The surface this nanobody covers is a mostly helical stretch of a DUF1330 domain-containing protein. An aspartate sits at one end and an arginine near the other, with a histidine, a tryptophan, a threonine and a proline among the residues between them. Every structure and binding effect described here comes from computation, and none has been measured.

Target sequence: MTAYALAHVRSVELCADIVEYLERIQGTMDPFGGRFAFHGGEKEVVEGAWTGDLILIEFPTLDAVHSWWTSPEYRAIKNLRTDHMAADIVVFDTLPADYNVGATAAKLAKLL

Starting nanobody: EVQLVESGGGLVQAGGSLRLSCVASGIISDDDELAWYRQPPGNERDWVATIYKDGTFYADSVKGRFTVSRDNAKNTLYLQMNSLEPEDTATYYCWDADREIWGQGTLVTVSS

Predicted complex (target, then binder):
């Protein structure tokens, strides 16, 4: 199923390495079908507080995300980002089409 | 300086099994992102499987037949290959994504 890499970017020091990373990252994702879904655009805070930036990258499968993340091509550029950026990154799969939140509610109700 | 050495390749009949080993000369841990790749004759290297912490991930072509594992006490990454088919014929490489190091490769030939 469609999967994502989500980054919460707490800070970044803009420099030539960050620009190079941005110029090269799509090329590392292309063999795995990765594409940006959200990249530091406008966010509207509708509840609570939010600081920092958000990046969301879409892949066709969870295996594609892991294949990309560990690929020699991505690892050749990863330090251009990590040397200058503080971020937390998670990857995850999407729910199946038959997911029912009511079943989740019933499961949680049993733990009360 | 860490080196990776694969072993366990050889000639096997279709439907057979092999276990590949990749021994690291340095310490590996659950925090290391380790993978298997294979290069069929005359083709590019293809991703096979990845292990990181508690997660294992597989290419569709090997899912359900291959199992990646590691023994950190022995600094060894394994690939258990079951139900082998001629299309699995390739040189198999281990890859340490954090250190960006390839092993030398071990040849697997699957005869029909």
């Amino acid at each position: 199923m469609t999967a994502y890499a989500l980054a919460h970017v707490r800070s970044v020091e803009l420099c030539a390495d960050i620009v190079e990373y941005l110029e090269r990252i799509q090329g590392t994702m292309d063999p795995f079908g990765g594409r940006f879904a959200f990249h530091g655009g406008e966010k509207e805070v509708v509840e609570g507080a939010w600081t920092g930036d958000l990046i969301l990258i879409e892949f066709p499968t969870l295996d594609a995300v892991h294949s990309w993340w560990t690929s020699p091509e991505y690892r050749a550029i990863k330090n251009l980002r990590t040397d200058h950026m503080a971020a937390d990154i998670v990857v995850f799969d999407t729910l199946p089409a038959d997911y029912n939140v009511g079943a989740t509610a019933a499961k949680l109700a049993k733990l009360l | 300086e860490v080196q990776l050495v694969e072993s366990g390749g050889g000639l096997v009949q279709a439907g057979g099994s092999l276990r590949l080993s990749c021994v690291a000369s340095g310490i590996i841990s659950d925090d290391d992102e380790l993978a298997w790749y294979r290069q069929p004759p005359g083709n590019e290297r293809d991703w096979v499987a990845t292990i990181y912490k508690d997660g294992t991930f597989y290419a569709d072509s090997v899912k359900g037949r291959f199992t990646v594992s590691r023994d950190n006490a022995k600094n060894t990454l394994y690939l258990q290959m079951n139900s082998l088919e001629p299309e699995d014929t390739a040189t198999y490489y281990c890859w340490d994504a954090d250190r960006e190091i390839w092993g030398q490769g071990t040849l697997v030939t699957v005869s029909s």

Numbering runs sequentially along each chain and does not follow an antibody scheme. In the starting model, the binder's E33 and D98 form salt bridges with target R75, its W95 and W102 rest against target P72, and its W47 lies over target D63 and S67. All mutations are in the binder, and each mutant is made from and compared with the parent, the best design so far.

## Mutant 1: E33I

What happens when isoleucine replaces the glutamate in CDR1?

Result: E33I is a far poorer predicted binder. In the parent, E33 pairs with target R75, hydrogen bonds to target W69 and touches target T70. Isoleucine has neither a charge nor a polar side chain, which probably explains why the mutant cannot be placed reliably on the target.

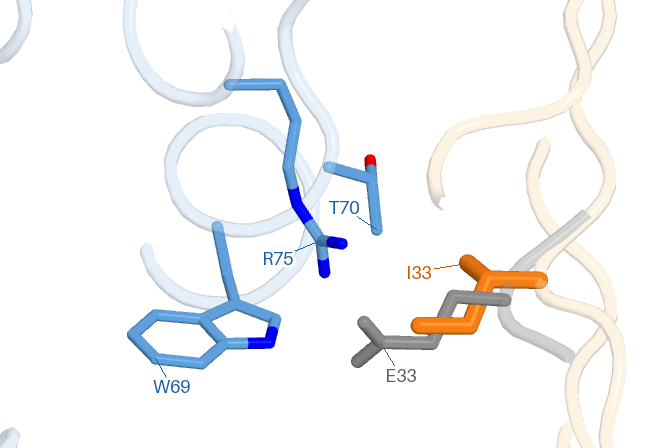
E33I beside target W69, T70 and R75, with the old side chain in gray, the new one in orange and target residues in blue. The close-ups each come from a single predicted structure, whose polar contacts are dashed; some don't hold up in repeat predictions, and the text doesn't count them.

## Mutant 2: W95S

How does serine compare with the tryptophan in CDR3?

Result: W95S is predicted to be severely damaging. The tryptophan lies against target P72 and hydrogen bonds to the backbone of target T70. Serine is likely too short for either job, and the model finds no convincing way to dock the mutant.

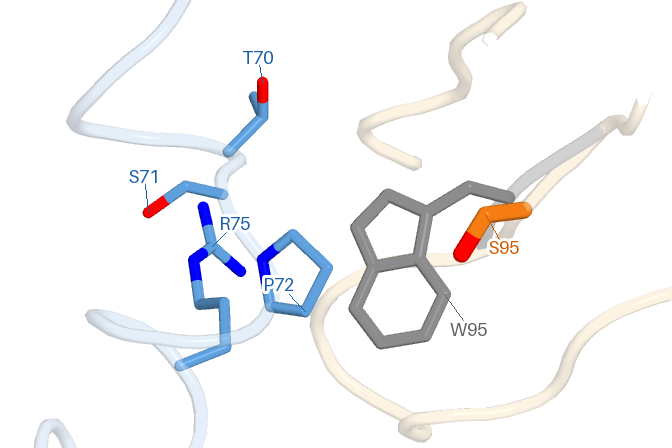
W95S laid onto the parent's pose, near target T70, S71, P72 and R75.

## Mutant 3: E33R and Y58W

What comes of reversing the charge at 33 while enlarging an aromatic residue in CDR2?

Result: The E33R and Y58W mutant underperforms badly in silico, and its binding mode is uncertain. Y58 only grazes target D63 in the parent, whereas E33 forms a salt bridge with target R75. Repulsion between arginines is a plausible cause, though the two mutations are not tested separately.

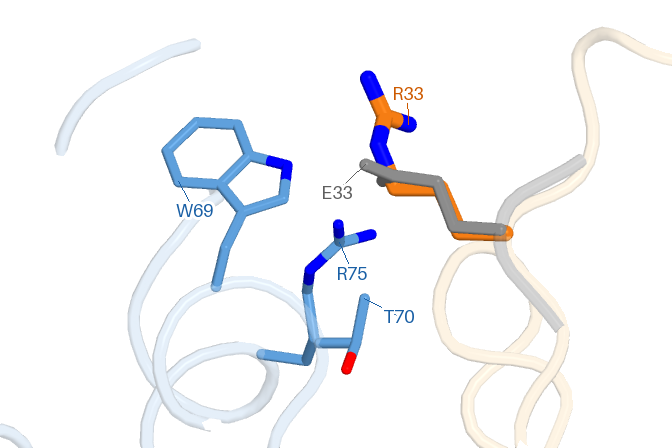
E33R superimposed on the parent's pose, with target W69, T70 and R75.

## Mutant 4: A97G

Does the methyl group of this CDR3 alanine matter?

Result: A97G makes a much poorer predicted binder. A97 nestles against target T70 and R75, and with glycine no dependable complex emerges. Losing the methyl may both leave a gap and make the loop more flexible.

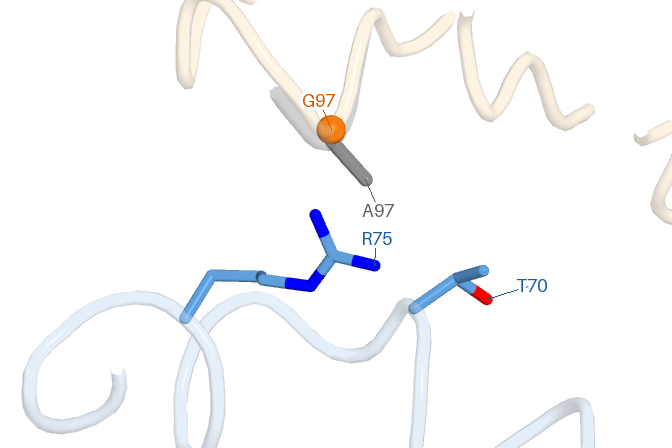
A97G shown on the parent's pose, next to target T70 and R75.

## Mutant 5: Y58K and E100Q

What if CDR2 gains a positive charge and CDR3 gives up a negative one?

Result: Together, Y58K and E100Q outperform the parent in silico. K58 only brushes target D63, as the tyrosine does. Q100 keeps the glutamate's contact with target R75 and adds a hydrogen bond to its backbone, which fits the ability of an amide to act as a donor. Elsewhere, binder Y52 gains a hydrogen bond to target H66 and contacts with target W69 and T70. Neither mutation can take the credit alone, and both carry forward.

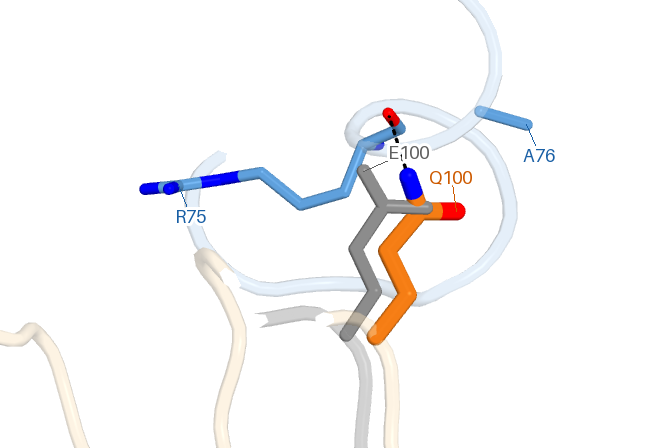
E100Q alongside target R75 and A76.

## Mutant 6: A97L

How does a larger hydrophobic side chain fare at 97?

Result: A97L is predicted to be advantageous and joins the parent. Leucine touches the same target residues as alanine, T70 and R75, and may fill the space between them more fully. The surrounding contacts also adjust. Binder W47 now reaches target T70, and binder D60 presses against target D63. Meanwhile, binder E33 loses its hydrogen bond to target W69, and binder Y52 loses its bond to target H66 and its packing with target T70.

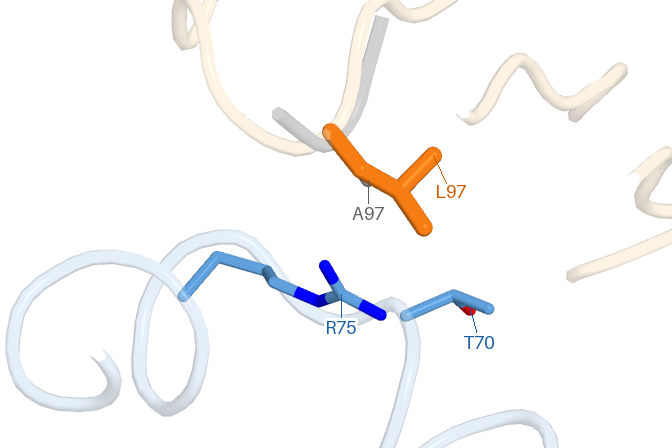
A97L with target T70 and R75.

## Mutant 7: F57Q and A59K

What do a glutamine and a lysine do in CDR2?

Result: F57Q with A59K is predicted to be tolerated, about level with the parent, which stays unchanged. Q57 keeps the phenylalanine's contact with target H66 and adds a hydrogen bond. K59 settles against target D63, while binder D60 loses its contact with that similarly charged residue. These changes look helpful on paper, yet they bring no clear computed gain.

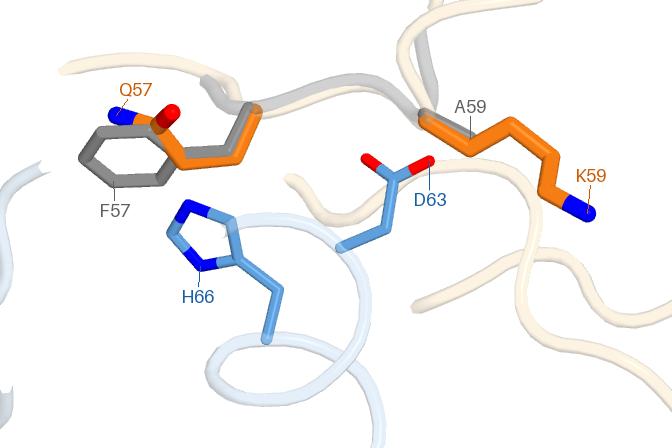
F57Q and A59K near target D63 and H66.

## Mutant 8: A59I

Does a branched hydrophobic residue suit position 59?

Result: A59I underperforms in silico. Like alanine, isoleucine hardly reaches target D63, so the effect seems indirect. Binder Y37 loses its hydrogen bonds to the side chain and backbone of target T70. New bonds from binder T50 to target T70 and from binder Y52 to target H66 apparently fail to compensate.

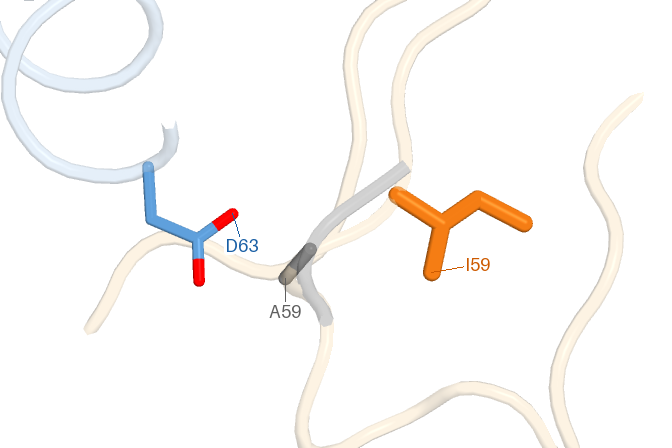
A59I next to target D63.

## Mutant 9: F57I and L97K

What follows from isoleucine at 57 combined with lysine at 97?

Result: F57I plus L97K is predicted to be highly damaging, leaving no trustworthy model of the complex. In the parent, F57 contacts target H66, and L97 contacts target T70 and R75. A lysine would bring positive charge close to that arginine, a likely liability, but F57I may contribute too.

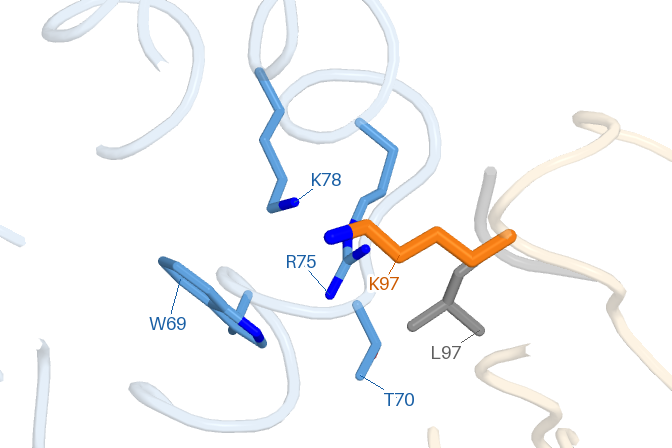
L97K overlaid on the parent's pose, among target W69, T70, R75 and K78.

## Mutant 10: F57S

Does position 57 need its aromatic ring?

Result: F57S performs about as well as the parent in silico and is not kept. Serine still touches target H66 despite being much smaller than phenylalanine, suggesting that the ring adds little here.

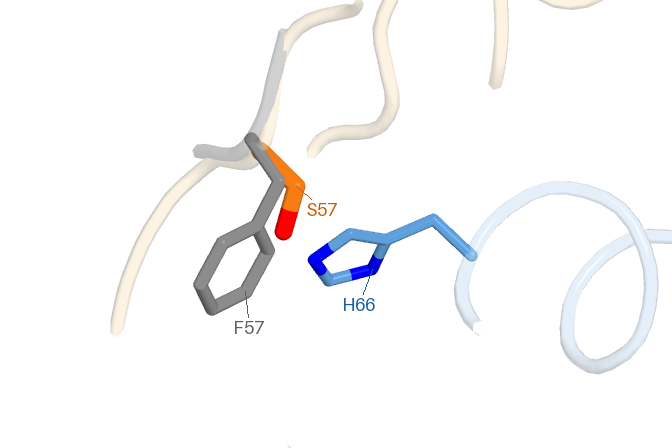
F57S beside target H66.

## Mutant 11: E33Y

Can tyrosine stand in for the CDR1 glutamate?

Result: E33Y underperforms by a wide margin in silico. The salt bridge to target R75 disappears, and the tyrosine only skims that residue and target W69. The nanobody also shifts, taking its T50 off target T70 and its Y52 off target W69. A bulky neutral ring seems unable to replace the carboxylate.

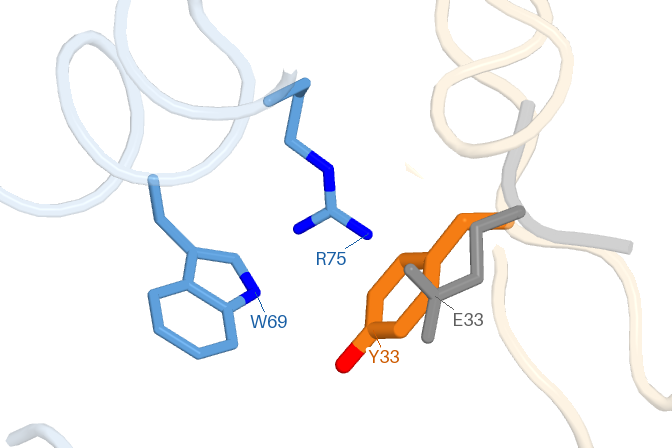
E33Y with target W69 and R75.

## Mutant 12: L97N

What if 97 keeps roughly its shape but becomes polar?

Result: With L97N, the nanobody is a far poorer predicted binder, and its placement is unresolved. Leucine offers a nonpolar surface to target T70 and R75. An amide in that space may have to shed water without finding hydrogen bonds to repay the cost.

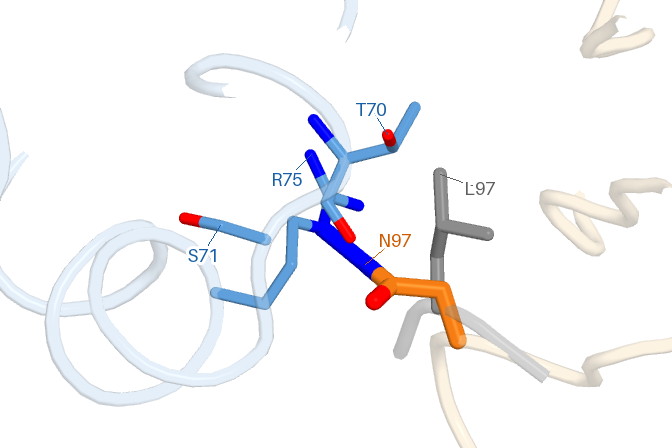
L97N near target T70, S71 and R75.

## Mutant 13: F57Y

What does adding a hydroxyl to the ring at 57 change?

Result: F57Y is predicted to be neutral, so the parent keeps phenylalanine. Tyrosine leans on target H66 just as phenylalanine does, and the hydroxyl picks up no new interaction with the target.

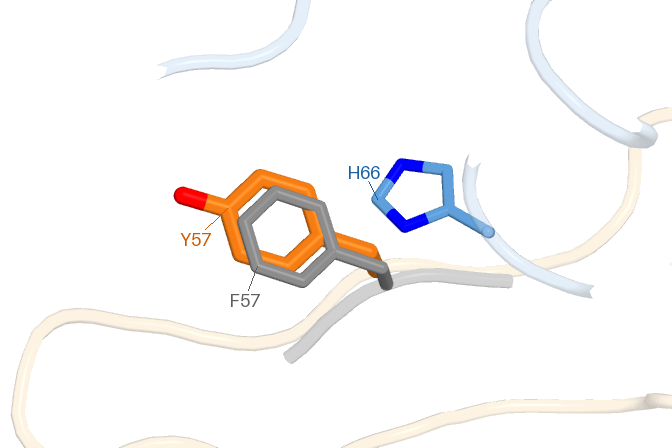
F57Y alongside target H66.

## Mutant 14: L97I

Are leucine and its isomer interchangeable at 97?

Result: L97I is predicted to be strongly damaging. Isoleucine still contacts target T70 and R75, though binder W47 loses its contact with target T70. That modest change does not fully explain so large a drop. Branching closer to the backbone may fit the loop or the target surface poorly.

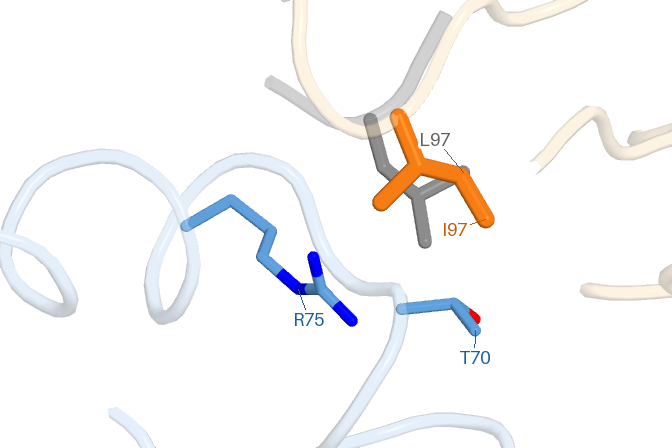
L97I beside target T70 and R75.

## Mutant 15: L97E

How does a negative charge at 97 behave next to the target's arginine?

Result: L97E heavily underperforms the parent in silico, with no well-defined docking arrangement. Glutamate could in principle pair with target R75, but binder E33 and D98 already do so. Another acid may crowd those charges while sacrificing leucine's nonpolar contact with target T70 and R75.

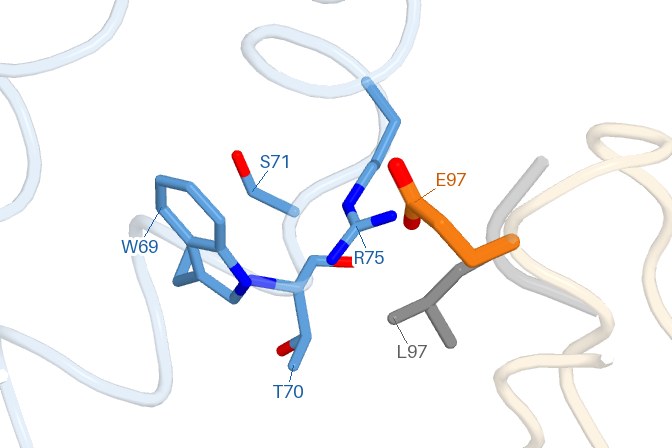
L97E placed on the parent's pose, with target W69, T70, S71 and R75.

## Mutant 16: Y52N

What happens when this CDR2 tyrosine becomes a small amide?

Result: Y52N is a better predicted binder and becomes the new parent. The tyrosine rests against target W69, whereas asparagine makes no consistent contact with the target. The contacts do not explain the gain, although a smaller residue might let the rest of the interface sit more comfortably.

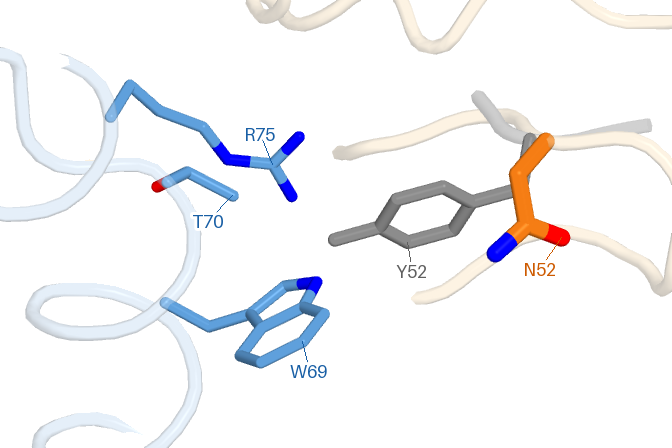
Y52N with target W69, T70 and R75.

## Mutant 17: L97W

How does the largest aromatic side chain fare at 97?

Result: L97W yields a much poorer predicted binder, which the model cannot position with any certainty. The space that leucine occupies against target T70 and R75 is probably too tight for an indole ring.

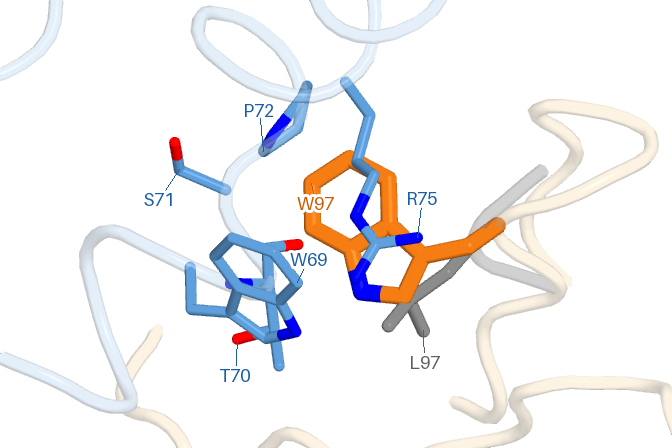
L97W laid over the parent's pose, among target W69, T70, S71, P72 and R75.

## Mutant 18: F57Q and Q100D

What is the effect of pairing glutamine at 57 with aspartate at 100?

Result: F57Q with Q100D is predicted to be very damaging, and no reliable bound structure emerges. In the parent, F57 touches target H66 and Q100 touches target R75. Because F57Q is tolerated in mutant 7, suspicion falls on the aspartate, which is shorter than glutamine and adds negative charge near binder D98. Q100D is never tested alone, however.

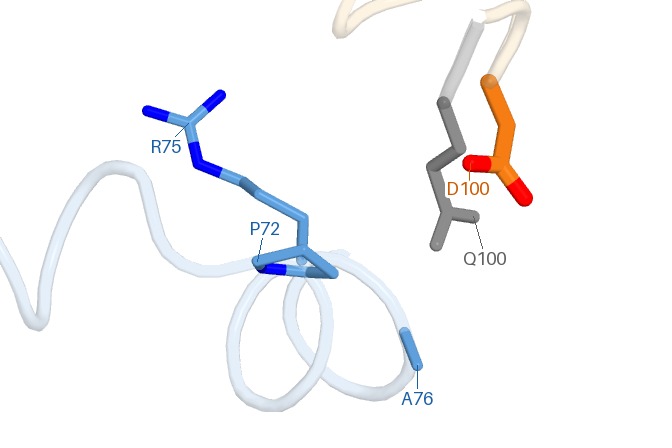
Q100D near target P72, R75 and A76.

## Mutant 19: W95M

Can a flexible hydrophobic chain take the place of the CDR3 tryptophan?

Result: W95M underperforms in silico. Methionine makes only glancing contact with target T70, losing both the hydrogen bond to its backbone and the packing against target P72. Binder W102 also comes away from that proline, suggesting that W95 helps hold this part of the interface together.

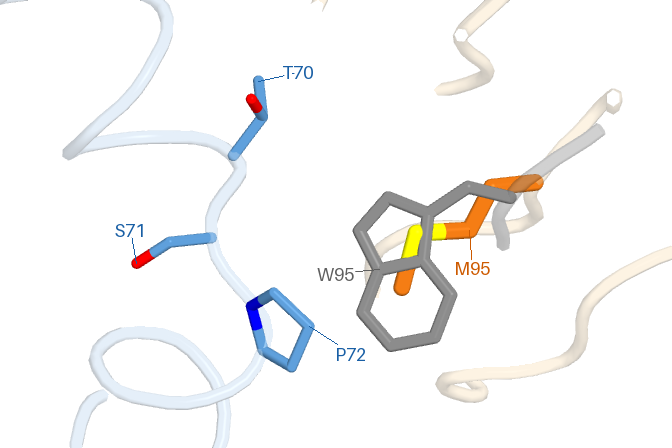
W95M beside target T70, S71 and P72.

## The final design

The best design overall is mutant 16, which carries Y52N, Y58K, A97L and E100Q. It is a far better predicted binder than the starting nanobody, and its interface is modelled with confidence.

Final sequence: EVQLVESGGGLVQAGGSLRLSCVASGIISDDDELAWYRQPPGNERDWVATINKDGTFKADSVKGRFTVSRDNAKNTLYLQMNSLEPEDTATYYCWDLDRQIWGQGTLVTVSS

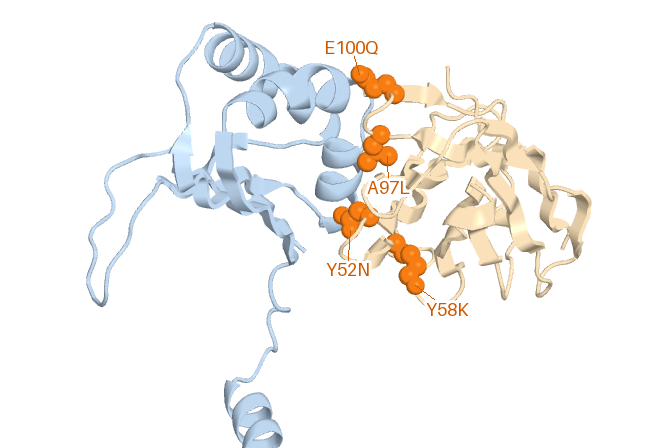
The whole final complex, with the target in pale blue, the binder in pale orange and the side chains that differ from the start as orange spheres.

## What this target wants

The predictions favor a binder built around target T70, P72 and R75. On the binder, glutamate at 33 joins D98 in pairing with the arginine, and tryptophan at 95 both bonds to the threonine's backbone and covers the proline. Position 97 appears to need a precise nonpolar fit: leucine does best and alanine is workable, while even isoleucine fares badly. The binder's framework contributes too, although these residues are never mutated. Its Y37 hydrogen bonds to target T70, its W47 lies along the helix from target D63 to T70, and its W102 meets target P72.

Elsewhere on the binder, the models prefer asparagine to tyrosine at 52, and they favor glutamine at 100 together with lysine at 58. Position 57, facing target H66, is permissive and accepts aromatic or small polar side chains with little change.

The predictions argue against removing the acid at 33, shrinking the tryptophan at 95, placing isoleucine at 59, or giving 97 a glycine or a polar, charged, beta-branched or very bulky side chain. Aspartate at 100 is suspect as well. Extra contacts alone do not guarantee better predicted binding, and what seems to matter most is matching charge and shape around the target's threonine, proline and arginine.